# Designing an antibody Fv against a GIY-YIG protein

The target is a GIY-YIG domain-containing protein from Pseudomonadaceae.

Target sequence (residues unprefixed): MTGEVGFCDWRPWSERTELAGKNLPGVYVIARSKKKPDNYRINNDFIIYIGETTGQTLADRLRQFNTSAFSERPGHSGGNTFRLILLETTPLEHIWVSACPVDMGQPYTTAYIKHLERKLLWEYVCTWGRYPDCNRS

Starting Fv (heavy chain H:, light chain L:, each numbered sequentially): VH: EVQLVQSGAEVKKPGESLKISCKGSGYSSTDDYVGWVRQMPGKGLEWMGIIYIAFSETRYSPSFQGQVTISADKSITTAYLQWSSLKASDTAMYYCARRSVTTSQYFAHWGQGTLVTVSS VL: DIVMTQTPLSSPVTLGQPASISCRSSQSLLESGGFTALYWLQQRPGQPPRLLIYEASDRASGVPDRFSGSGAGTDFTLKISRVEAEDVGVYYCMQYLQRTYTFGGGTKVEIK

The two are predicted to dock like this:
């Protein structure tokens, strides 16, 4: 099943700087899972965060998430939420990331990224009756 | 090798203040949680609270909220457990335990314990 | 609050014979992502606790294979396949679901 078109294969969090298309804007998903997540279902309950970036690269945005989760510089709301509610009981060895880089030229890049992020959040909420743990909305 | 070294045994009177320590060594990261556990004489283990050293972010067990203060000094990788006014019922062994953010083996490292005796 | 109930309270056992310790939680310890929030600790006389089993069934580093954990949901078991003199002590289960932490009451293993 290939319902998650354009997303790269899941990689461990330690490899977040090695994602394909990391120098592009796009949508990314972060999962908490004992085993590597299945690439077929973005709305799996393993998903703890669905995020996007339109003005920065995926690499920069993931760096910000990591900094807010572990370092002294808060600046990513998802990373701050992860630190406050999940880090205590979730080891890094069980965090995974996948990204969908987007390069369609403006304004199509920004429009598509915002559409895709909201679509994925909608699908997750329809499946689970709640947002991912690190998404406030 | 990872070690947690706690401060020495304490003999105190009711009403006195006390601050005991748990110093970590043998690892290069301040991305640690340190939990505190009480064991009253002849009794089981009780969770008191936990602190994320890097941000000094503390959470308490409901039974211990307002009864103790947990704090940290990240520059020396040390967590503290503190009472403003000790009671005889605080007589117990107190353990610290380390949880690294990288591994599933939570609380694989424990301090040797600090015996606190509070008597008139 | 999640209540952890251990049985038996005391388990006198002959050297070389098996021991089995039960831990029951008041609610399921299964988390999304395939995690089970259940640990087993050993406390030898006069010593701090020691991690034996994490995630219900995984042996911690340096723990002999005579120790095994099993169970799911609300019912968990620690087994010692052949008790040795150094296994004397008190065994605790601990849960950490949703950043709450509670211990079972402990089970004392003794040589008879």
């Amino acid at each position: 099943m290939t319902g998650e078109v354009g997303f790269c294969d899941w990689r461990p969090w330690s490899e977040r700087t090695e994602l394909a298309g990391k120098n592009l804007p796009g949508v990314y998903v972060i999962a908490r899972s004992k085993k590597k997540p299945d690439n077929y279902r973005i709305n799996n309950d393993f998903i703890i965060y669905i995020g996007e970036t339109t003005g920065q690269t995926l690499a920069d945005r993931l760096r910000q998430f990591n900094t807010s989760a572990f370092s002294e510089r808060p600046g990513h709301s998802g990373g701050n939420t992860f630190r406050l509610i999940l880090l205590e009981t979730t080891p890094l060895e069980h965090i995974w990331v996948s990204a969908c880089p987007v390069d369609m030229g403006q304004p199509y890049t920004t429009a598509y990224i915002k559409h895709l992020e909201r679509k994925l959040l909608w699908e997750y909420v329809c499946t689970w009756g709640r947002y991912p743990d690190c998404n406030r909305s | 090798e990872v070690q947690l070294v706690q401060s020495g045994a304490e003999v105190k009177k009711p009403g006195e203040s006390l601050k005991i320590s748990c110093k970590g060594s043998g690892y290069s990261s301040t991305d640690d949680y340190v939990g505190w556990v009480r064991q009253m004489p002849g009794k089981g283990l009780e969770w008191m609270g936990i602190i994320y050293i890097a941000f000094s972010e503390t959470r308490y067990s409901p039974s211990f909220q307002g009864q103790v203060t947990i704090s940290a000094d990240k520059s020396i990788t040390t967590a503290y457990l503190q009472w403003s006014s000790l009671k005889a019922s605080d007589t117990a062994m107190y353990y610290c335990a380390r949880r690294s953010v990288t591994t599933s083996q939570y609380f694989a490292h424990w301090g040797q314990g600090t015996l606190v005796t509070v008597s008139s | 609050d999640i209540v952890m109930t251990q049985t038996p309270l005391s388990s006198p056992v002959t050297l070389g014979q098996p021991a089995s310790i039960s831990c029951r939680s008041s609610q399921s310890l299964l988390e999304s992502g395939g995690f089970t929030a259940l640990y087993w600790l050993q406390q030898r006389p006069g010593q701090p606790p020691r991690l034996l089993i994490y995630e219900a069934s995984d042996r911690a580093s340096g723990v002999p294979d005579r120790f095994s954990g099993s169970g799911a949901g609300t019912d968990f078991t620690l087994k010692i396949s052949r008790v040795e003199a150094e296994d004397v002590g008190v065994y605790y289960c601990m849960q950490y679901l949703q950043r709450t932490y509670t211990f079972g009451g402990g089970t004392k293993v003794e040589i008879k």

Nothing here is measured; every structure and outcome is a computed prediction.

## Round 1

Q: H:Tyr33, H:Arg59 and L:Arg99 all contact the target's Glu88, while H:Val101 rests against Phe70 and Leu87. Do H:Tyr33Arg, H:Arg59Leu, H:Val101Thr and L:Arg99Asn leave the target bound more firmly than the starting parent does?

A: No, far less firmly, by prediction. The model cannot place this variant reliably. Disturbing so many partners of Glu88 is a plausible cause.

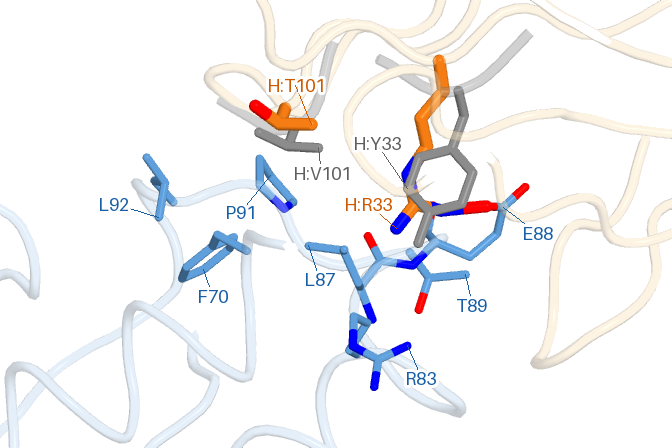
H:Val101Thr and H:Tyr33Arg near Phe70, Leu87 and Glu88, with old side chains gray, new ones orange and target residues blue. Throughout, dashed lines are the polar contacts of just the one model drawn; the text counts only contacts that most of the models share.

## Round 2

Q: H:Phe55 lies against Phe70, Ser71, Glu72 and Arg83. How does H:Phe55Ala compare with the parent?

A: It is predicted to outperform the parent, and replaces it. Alanine touches only Glu72, but H:Tyr52 gains a hydrogen bond to the Phe70 backbone. Removing the bulky ring may let the loop settle better.

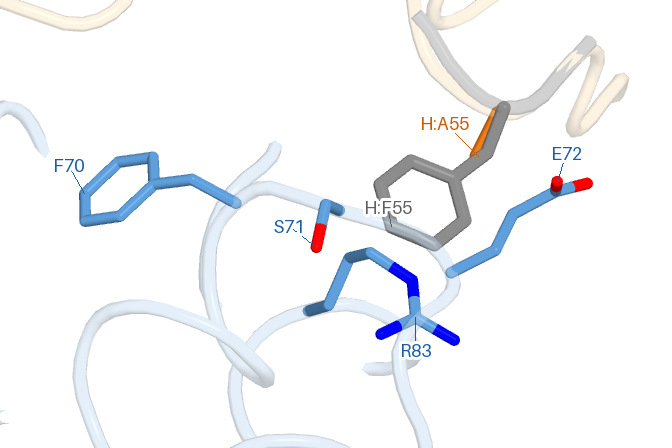
H:Phe55Ala beside Phe70, Ser71, Glu72 and Arg83.

## Round 3

Q: H:Tyr33 and L:Tyr101 hydrogen-bond to Glu88, H:Glu57 pairs with Arg83, and H:Ser104 bonds to Glu93. In which direction do H:Tyr33Phe, H:Glu57Asp, H:Ser104Pro and L:Tyr101Phe push binding?

A: Sharply downward, the prediction says, and the parent stays. No dependable complex emerges. Phenylalanine lacks tyrosine's hydroxyl, and proline lacks serine's hydroxyl and backbone NH, so lost hydrogen bonds may be responsible.

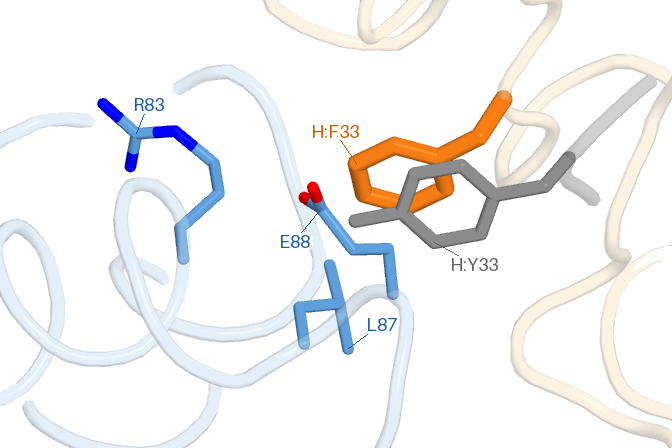
H:Tyr33Phe near Arg83, Leu87 and Glu88.

## Round 4

Q: H:Ile50 touches Glu88, H:Ser104 bonds to Glu93, L:Ser32 meets Arg32 and Asp45, and L:Gly33 pairs backbones with Lys34. Should the combination H:Ile50Pro, H:Ser104Tyr, L:Ser32Arg and L:Gly33Arg be avoided?

A: Yes, predicted binding drops steeply. The binding geometry is uncertain, but the arginines may be repelled by Arg32 and Lys34, and proline may distort the start of CDR-H2.

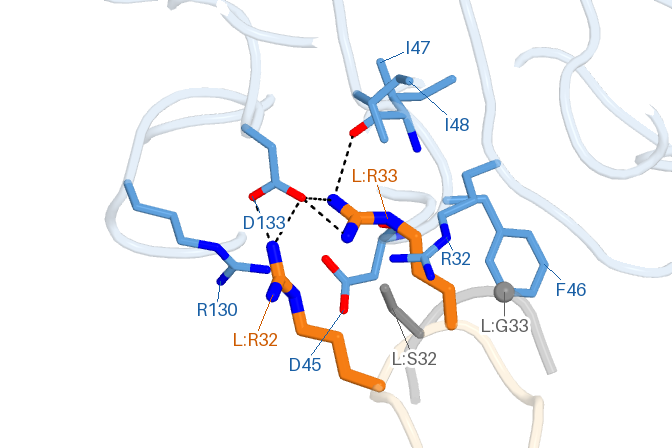
L:Gly33Arg and L:Ser32Arg near Arg32, Asp45 and Phe46.

## Round 5

Q: H:Arg99 in CDR-H3 hydrogen-bonds to the Leu87 backbone, and L:Gly33 in CDR-L1 to that of Lys34. What is the expected effect of H:Arg99Leu with L:Gly33Trp?

A: They are expected to diminish binding. Leucine only grazes Glu88. Tryptophan keeps the backbone bond and adds packing that includes Phe46 and His94, but L:Glu31 loses its salt bridge to Arg32. The polar losses seem to outweigh the added surface.

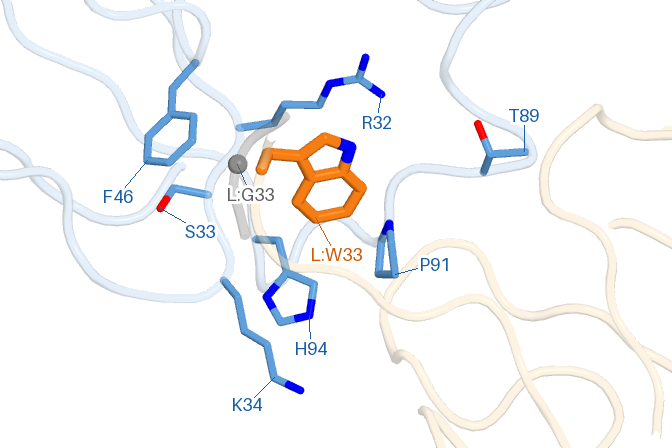
L:Gly33Trp among Arg32, Lys34, Phe46 and His94.

## Round 6

Q: H:Ser104 hydrogen-bonds to Glu93, and L:Glu31 pairs with Arg32. What do H:Ser104Lys and L:Glu31Asp do to binding?

A: Nothing notable; modelled binding holds steady and the parent remains. Lysine forms a salt bridge with Glu93 and touches Pro91 and His94, while aspartate still holds Arg32. L:Asp58 loses its bridge to Lys34, however, so gains and losses may cancel.

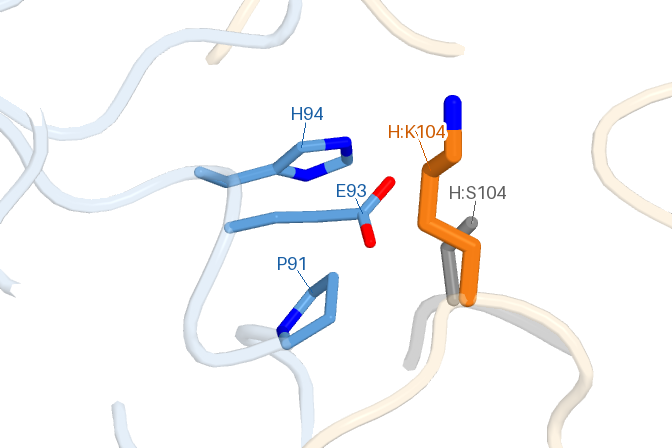
H:Ser104Lys beside Pro91, Glu93 and His94.

## Round 7

Q: H:Ala54 in CDR-H2 just brushes Phe70. Does H:Ala54Asp hold the target more firmly than the parent?

A: No, about as firmly in the model, so the swap is not kept. Aspartate merely skims Phe70 and Ser71, probably leaving its charge in water.

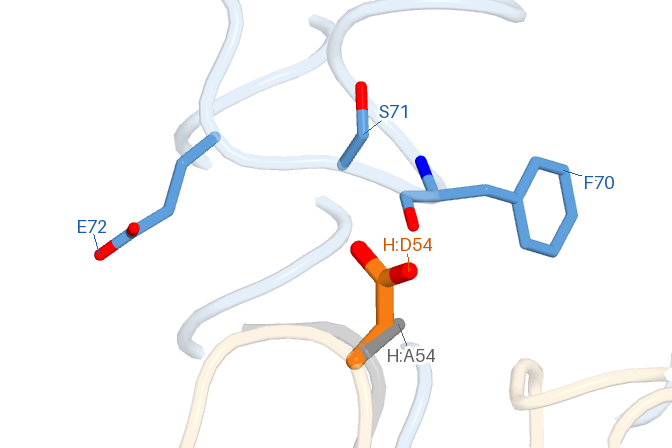
H:Ala54Asp near Phe70, Ser71 and Glu72.

## Round 8

Q: H:Tyr33 and H:Val101 both touch Leu87, H:Ser104 bonds to Glu93, and H:Tyr106 covers Thr89 and Pro91. How does a variant with H:Tyr33Ile, H:Val101Leu, H:Ser104Gly and H:Tyr106Phe compare?

A: It is predicted to underperform the parent badly. Without a trustworthy structure, the cause stays open. Isoleucine cannot replace the hydrogen bond from H:Tyr33 to the Glu88 backbone, and glycine may loosen CDR-H3.

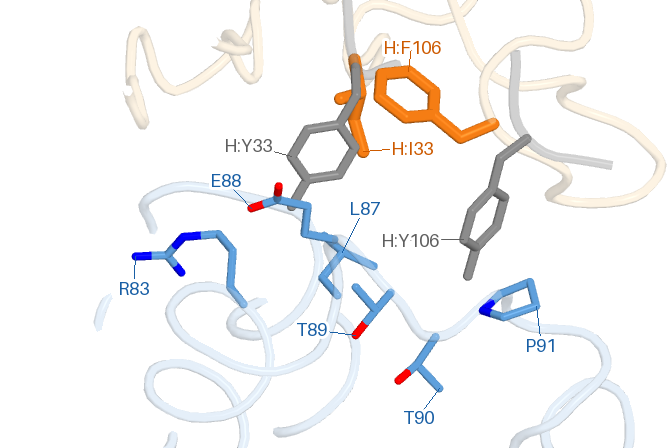
H:Tyr33Ile and H:Tyr106Phe, laid onto the parent's pose, near Leu87, Glu88, Thr89 and Pro91.

## Round 9

Q: H:Glu57 in CDR-H2 lies along Arg83 and forms a salt bridge with it. Which way does H:Glu57Tyr push binding?

A: Downward, as computed. Tyrosine abandons Arg83 and scarcely reaches Glu88, while H:Ile50 loses its packing with Glu88 and L:Arg99 with Ile85. A neutral ring appears to be a poor substitute for an acid facing arginine.

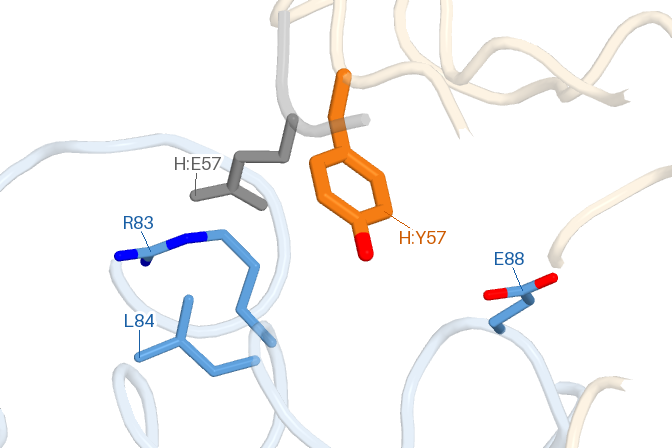
H:Glu57Tyr near Arg83, Leu84 and Glu88.

## Round 10

Q: H:Thr102 pairs backbones with Glu93. L:Gly34 grazes Lys34, L:Phe35 covers Arg32 through Lys34 plus His94, and L:Glu55 bridges to Lys34. Should the set H:Thr102Met, L:Gly34Asp, L:Phe35Gln and L:Glu55Tyr be avoided?

A: Yes, computed binding falls a long way. Methionine touches Leu92, aspartate finds no lasting partner, and glutamine and tyrosine reach only His94. With the L:Glu31 salt bridge also gone, releasing Arg32 and Lys34 is the likely cost.

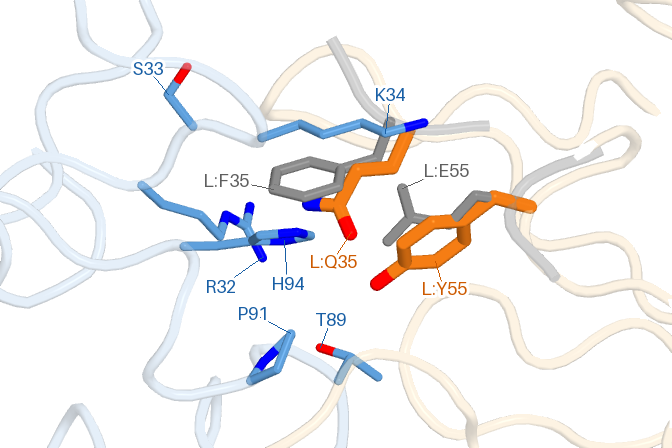
L:Phe35Gln and L:Glu55Tyr near Arg32, Lys34 and His94.

## Round 11

Q: L:Ser32 touches Asp45, and its backbone hydrogen-bonds to Arg32. What does L:Ser32Pro do to binding?

A: Predicted binding holds steady, and the parent is retained. Proline keeps the Asp45 contact without the hydrogen bond, suggesting that this bond contributes little or that a stiffer loop compensates.

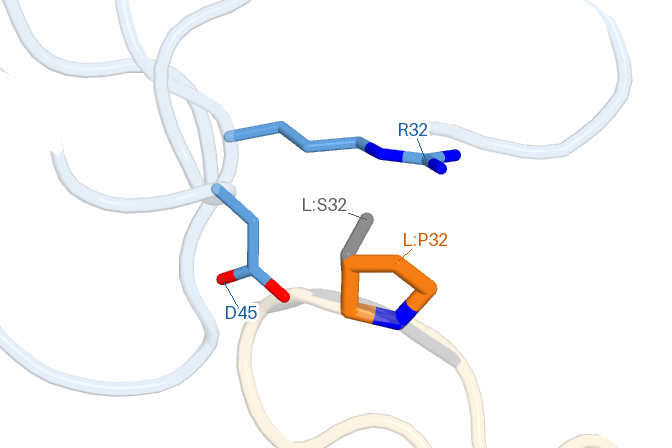
L:Ser32Pro beside Arg32 and Asp45.

## Round 12

Q: H:Val101 nestles against Phe70 and Leu87, while H:Tyr106 covers Thr89 and Pro91 and bonds to the Thr89 and Thr90 backbone. What should we expect from H:Val101Ile with H:Tyr106Phe?

A: They are expected to enhance binding, and both enter the parent. Isoleucine extends the packing to Leu92 and keeps its backbone bond there. Phenylalanine preserves the ring contacts without the hydrogen bonds. A better hydrophobic fit is plausible, though neither swap is tested alone.

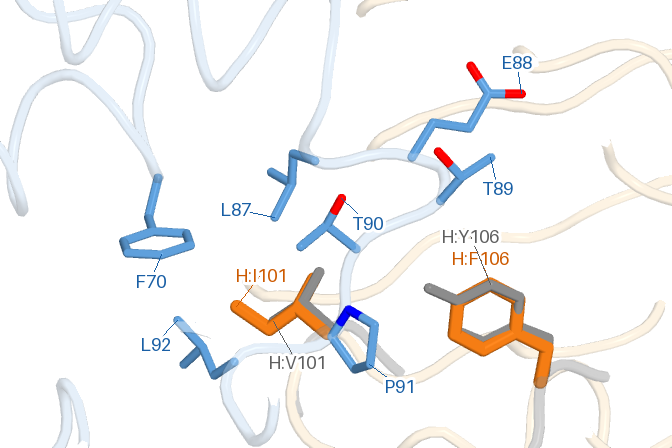
H:Val101Ile and H:Tyr106Phe with Phe70, Leu87, Thr89, Pro91 and Leu92.

## Round 13

Q: H:Asp31 and L:Leu30 have no stable target partners, L:Ser32 bonds to Arg32, and L:Tyr96 touches Thr89. Do H:Asp31Glu, L:Leu30Asp, L:Ser32Pro and L:Tyr96Ile leave the target bound more firmly?

A: Yes, more firmly by prediction, and all are carried forward. The longer glutamate reaches Phe70, proline meets Asp45, isoleucine retains Thr89, and aspartate stays unengaged. Yet H:Thr102 loses its bond to Glu93 and L:Glu55 its bridge to Lys34, so the contacts do not clearly explain the gain.

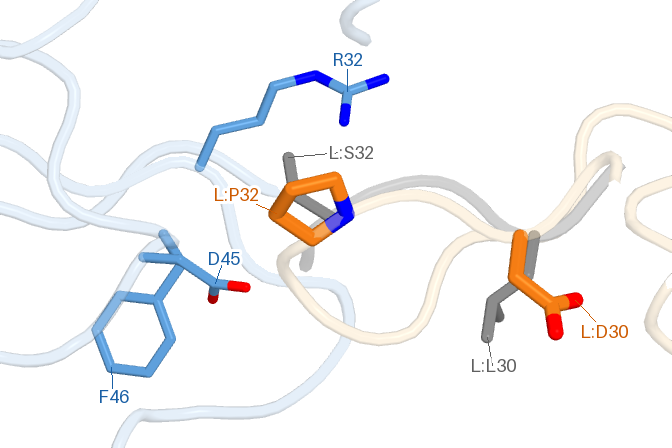
L:Ser32Pro and L:Leu30Asp near Arg32, Asp45 and Phe46.

## Round 14

Q: H:Glu57 pairs with Arg83, H:Phe106 covers Thr89 and Pro91, and L:Gly33 and L:Phe35 hold the Lys34 loop. How does the binder fare with H:Glu57Gln, H:Phe106Tyr, L:Gly33Met and L:Phe35Asp?

A: It is predicted to fall far short of the parent, with no convincing bound arrangement. Removing both the charge facing Arg83 and the CDR-L1 aromatic ring may weaken separate anchors at once.

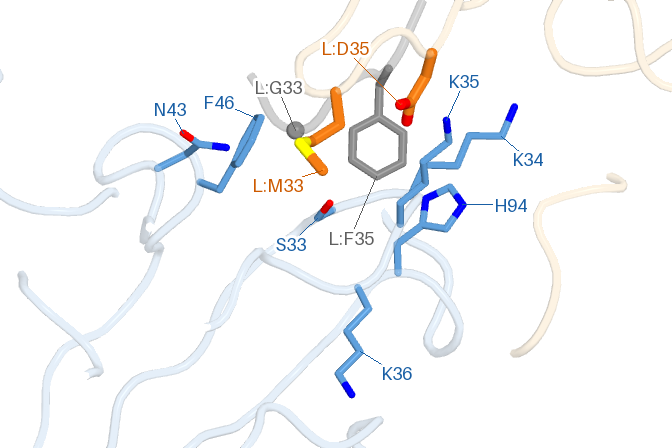
L:Gly33Met and L:Phe35Asp near Ser33, Lys34, Phe46 and His94.

## Round 15

Q: H:Glu31 touches Phe70, H:Gln105 has no regular target partner, L:Glu31 bridges to Arg32, and L:Pro32 meets Asp45. Where do H:Glu31Gly, H:Gln105Glu, L:Glu31Leu and L:Pro32Ser push binding?

A: Downward in the model, so the parent stands. Neither new heavy-chain residue engages the target, and leucine only brushes Arg32 and Thr89. Serine hydrogen-bonds to Arg32 and L:Glu55 regains its bridge, apparently too little to repay the lost Arg32 salt bridge and Phe70 contact.

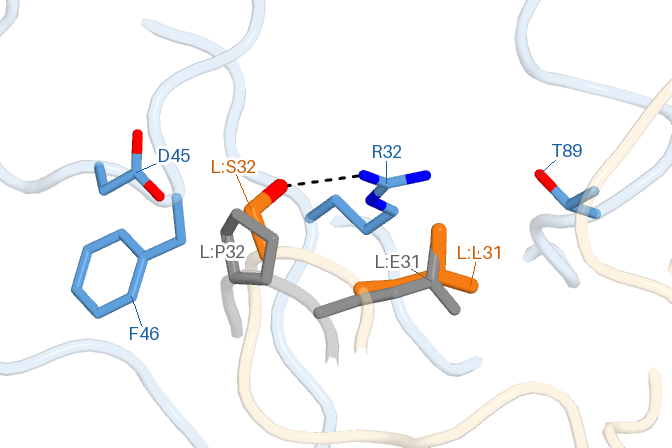
L:Pro32Ser and L:Glu31Leu near Arg32, Asp45 and Thr89.

## Round 16

Q: H:Glu57 lies along Arg83 in a salt bridge, close to the like-charged Glu72. Should H:Glu57Asp be avoided?

A: Not necessarily; it is predicted to be neutral, though it is not adopted. Aspartate keeps the bridge and avoids Glu72, but gives up packing on Arg83, and H:Glu31 leaves Phe70. Given the tyrosine result, charge seems to matter more here than length.

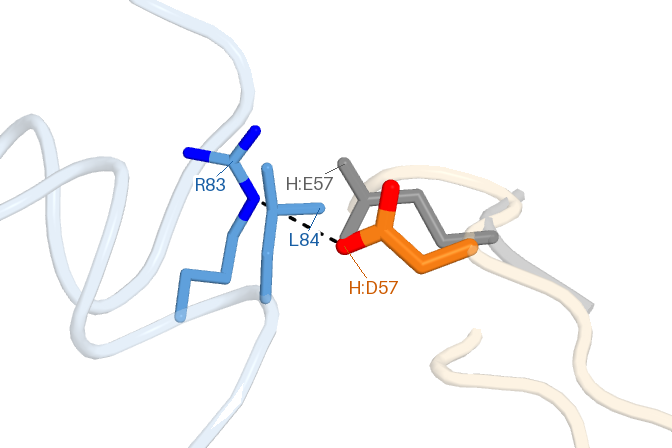
H:Glu57Asp beside Arg83 and Leu84.

## What the predictions favor

The best design comes from round 13 and is predicted to bind far better than the start. It carries H:Asp31Glu, H:Phe55Ala, H:Val101Ile, H:Tyr106Phe, L:Leu30Asp, L:Ser32Pro and L:Tyr96Ile.

Its sequence: VH: EVQLVQSGAEVKKPGESLKISCKGSGYSSTEDYVGWVRQMPGKGLEWMGIIYIAASETRYSPSFQGQVTISADKSITTAYLQWSSLKASDTAMYYCARRSITTSQFFAHWGQGTLVTVSS VL: DIVMTQTPLSSPVTLGQPASISCRSSQSLDEPGGFTALYWLQQRPGQPPRLLIYEASDRASGVPDRFSGSGAGTDFTLKISRVEAEDVGVYYCMQILQRTYTFGGGTKVEIK

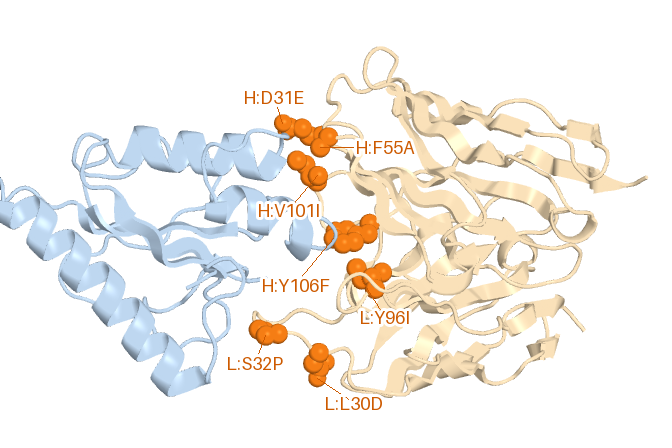
The whole final complex, with the target pale blue, the binder pale orange and side chains that differ from the start as orange spheres.

The predictions favor a polar network around the target's Leu87 to Thr90 loop: tyrosine hydroxyls from H:Tyr33 and L:Tyr101, a salt bridge from H:Arg59 to Glu88, and bonds from H:Arg99 to the target backbone, with L:Arg99 holding the adjoining helix. These residues are only changed alongside others, so their individual worth is inferred.

Nearby, they favor hydrophobic side chains, with H:Ile101 against Phe70, Leu87 and Leu92, and H:Phe106 over Thr89 and Pro91. Small H:Ala55 is the only improvement isolated by a single swap.

The target's basic residues suit acidic partners: glutamate or aspartate at H:57 for Arg83 and at L:31 for Arg32, with L:Asp58 facing Lys34. Compact L:Gly33 and aromatic L:Phe35 complete that side.

The predictions discourage removing several Glu88 partners together, neutralizing the acids that face arginines, and crowding L:33 with a large side chain, even when it adds contacts.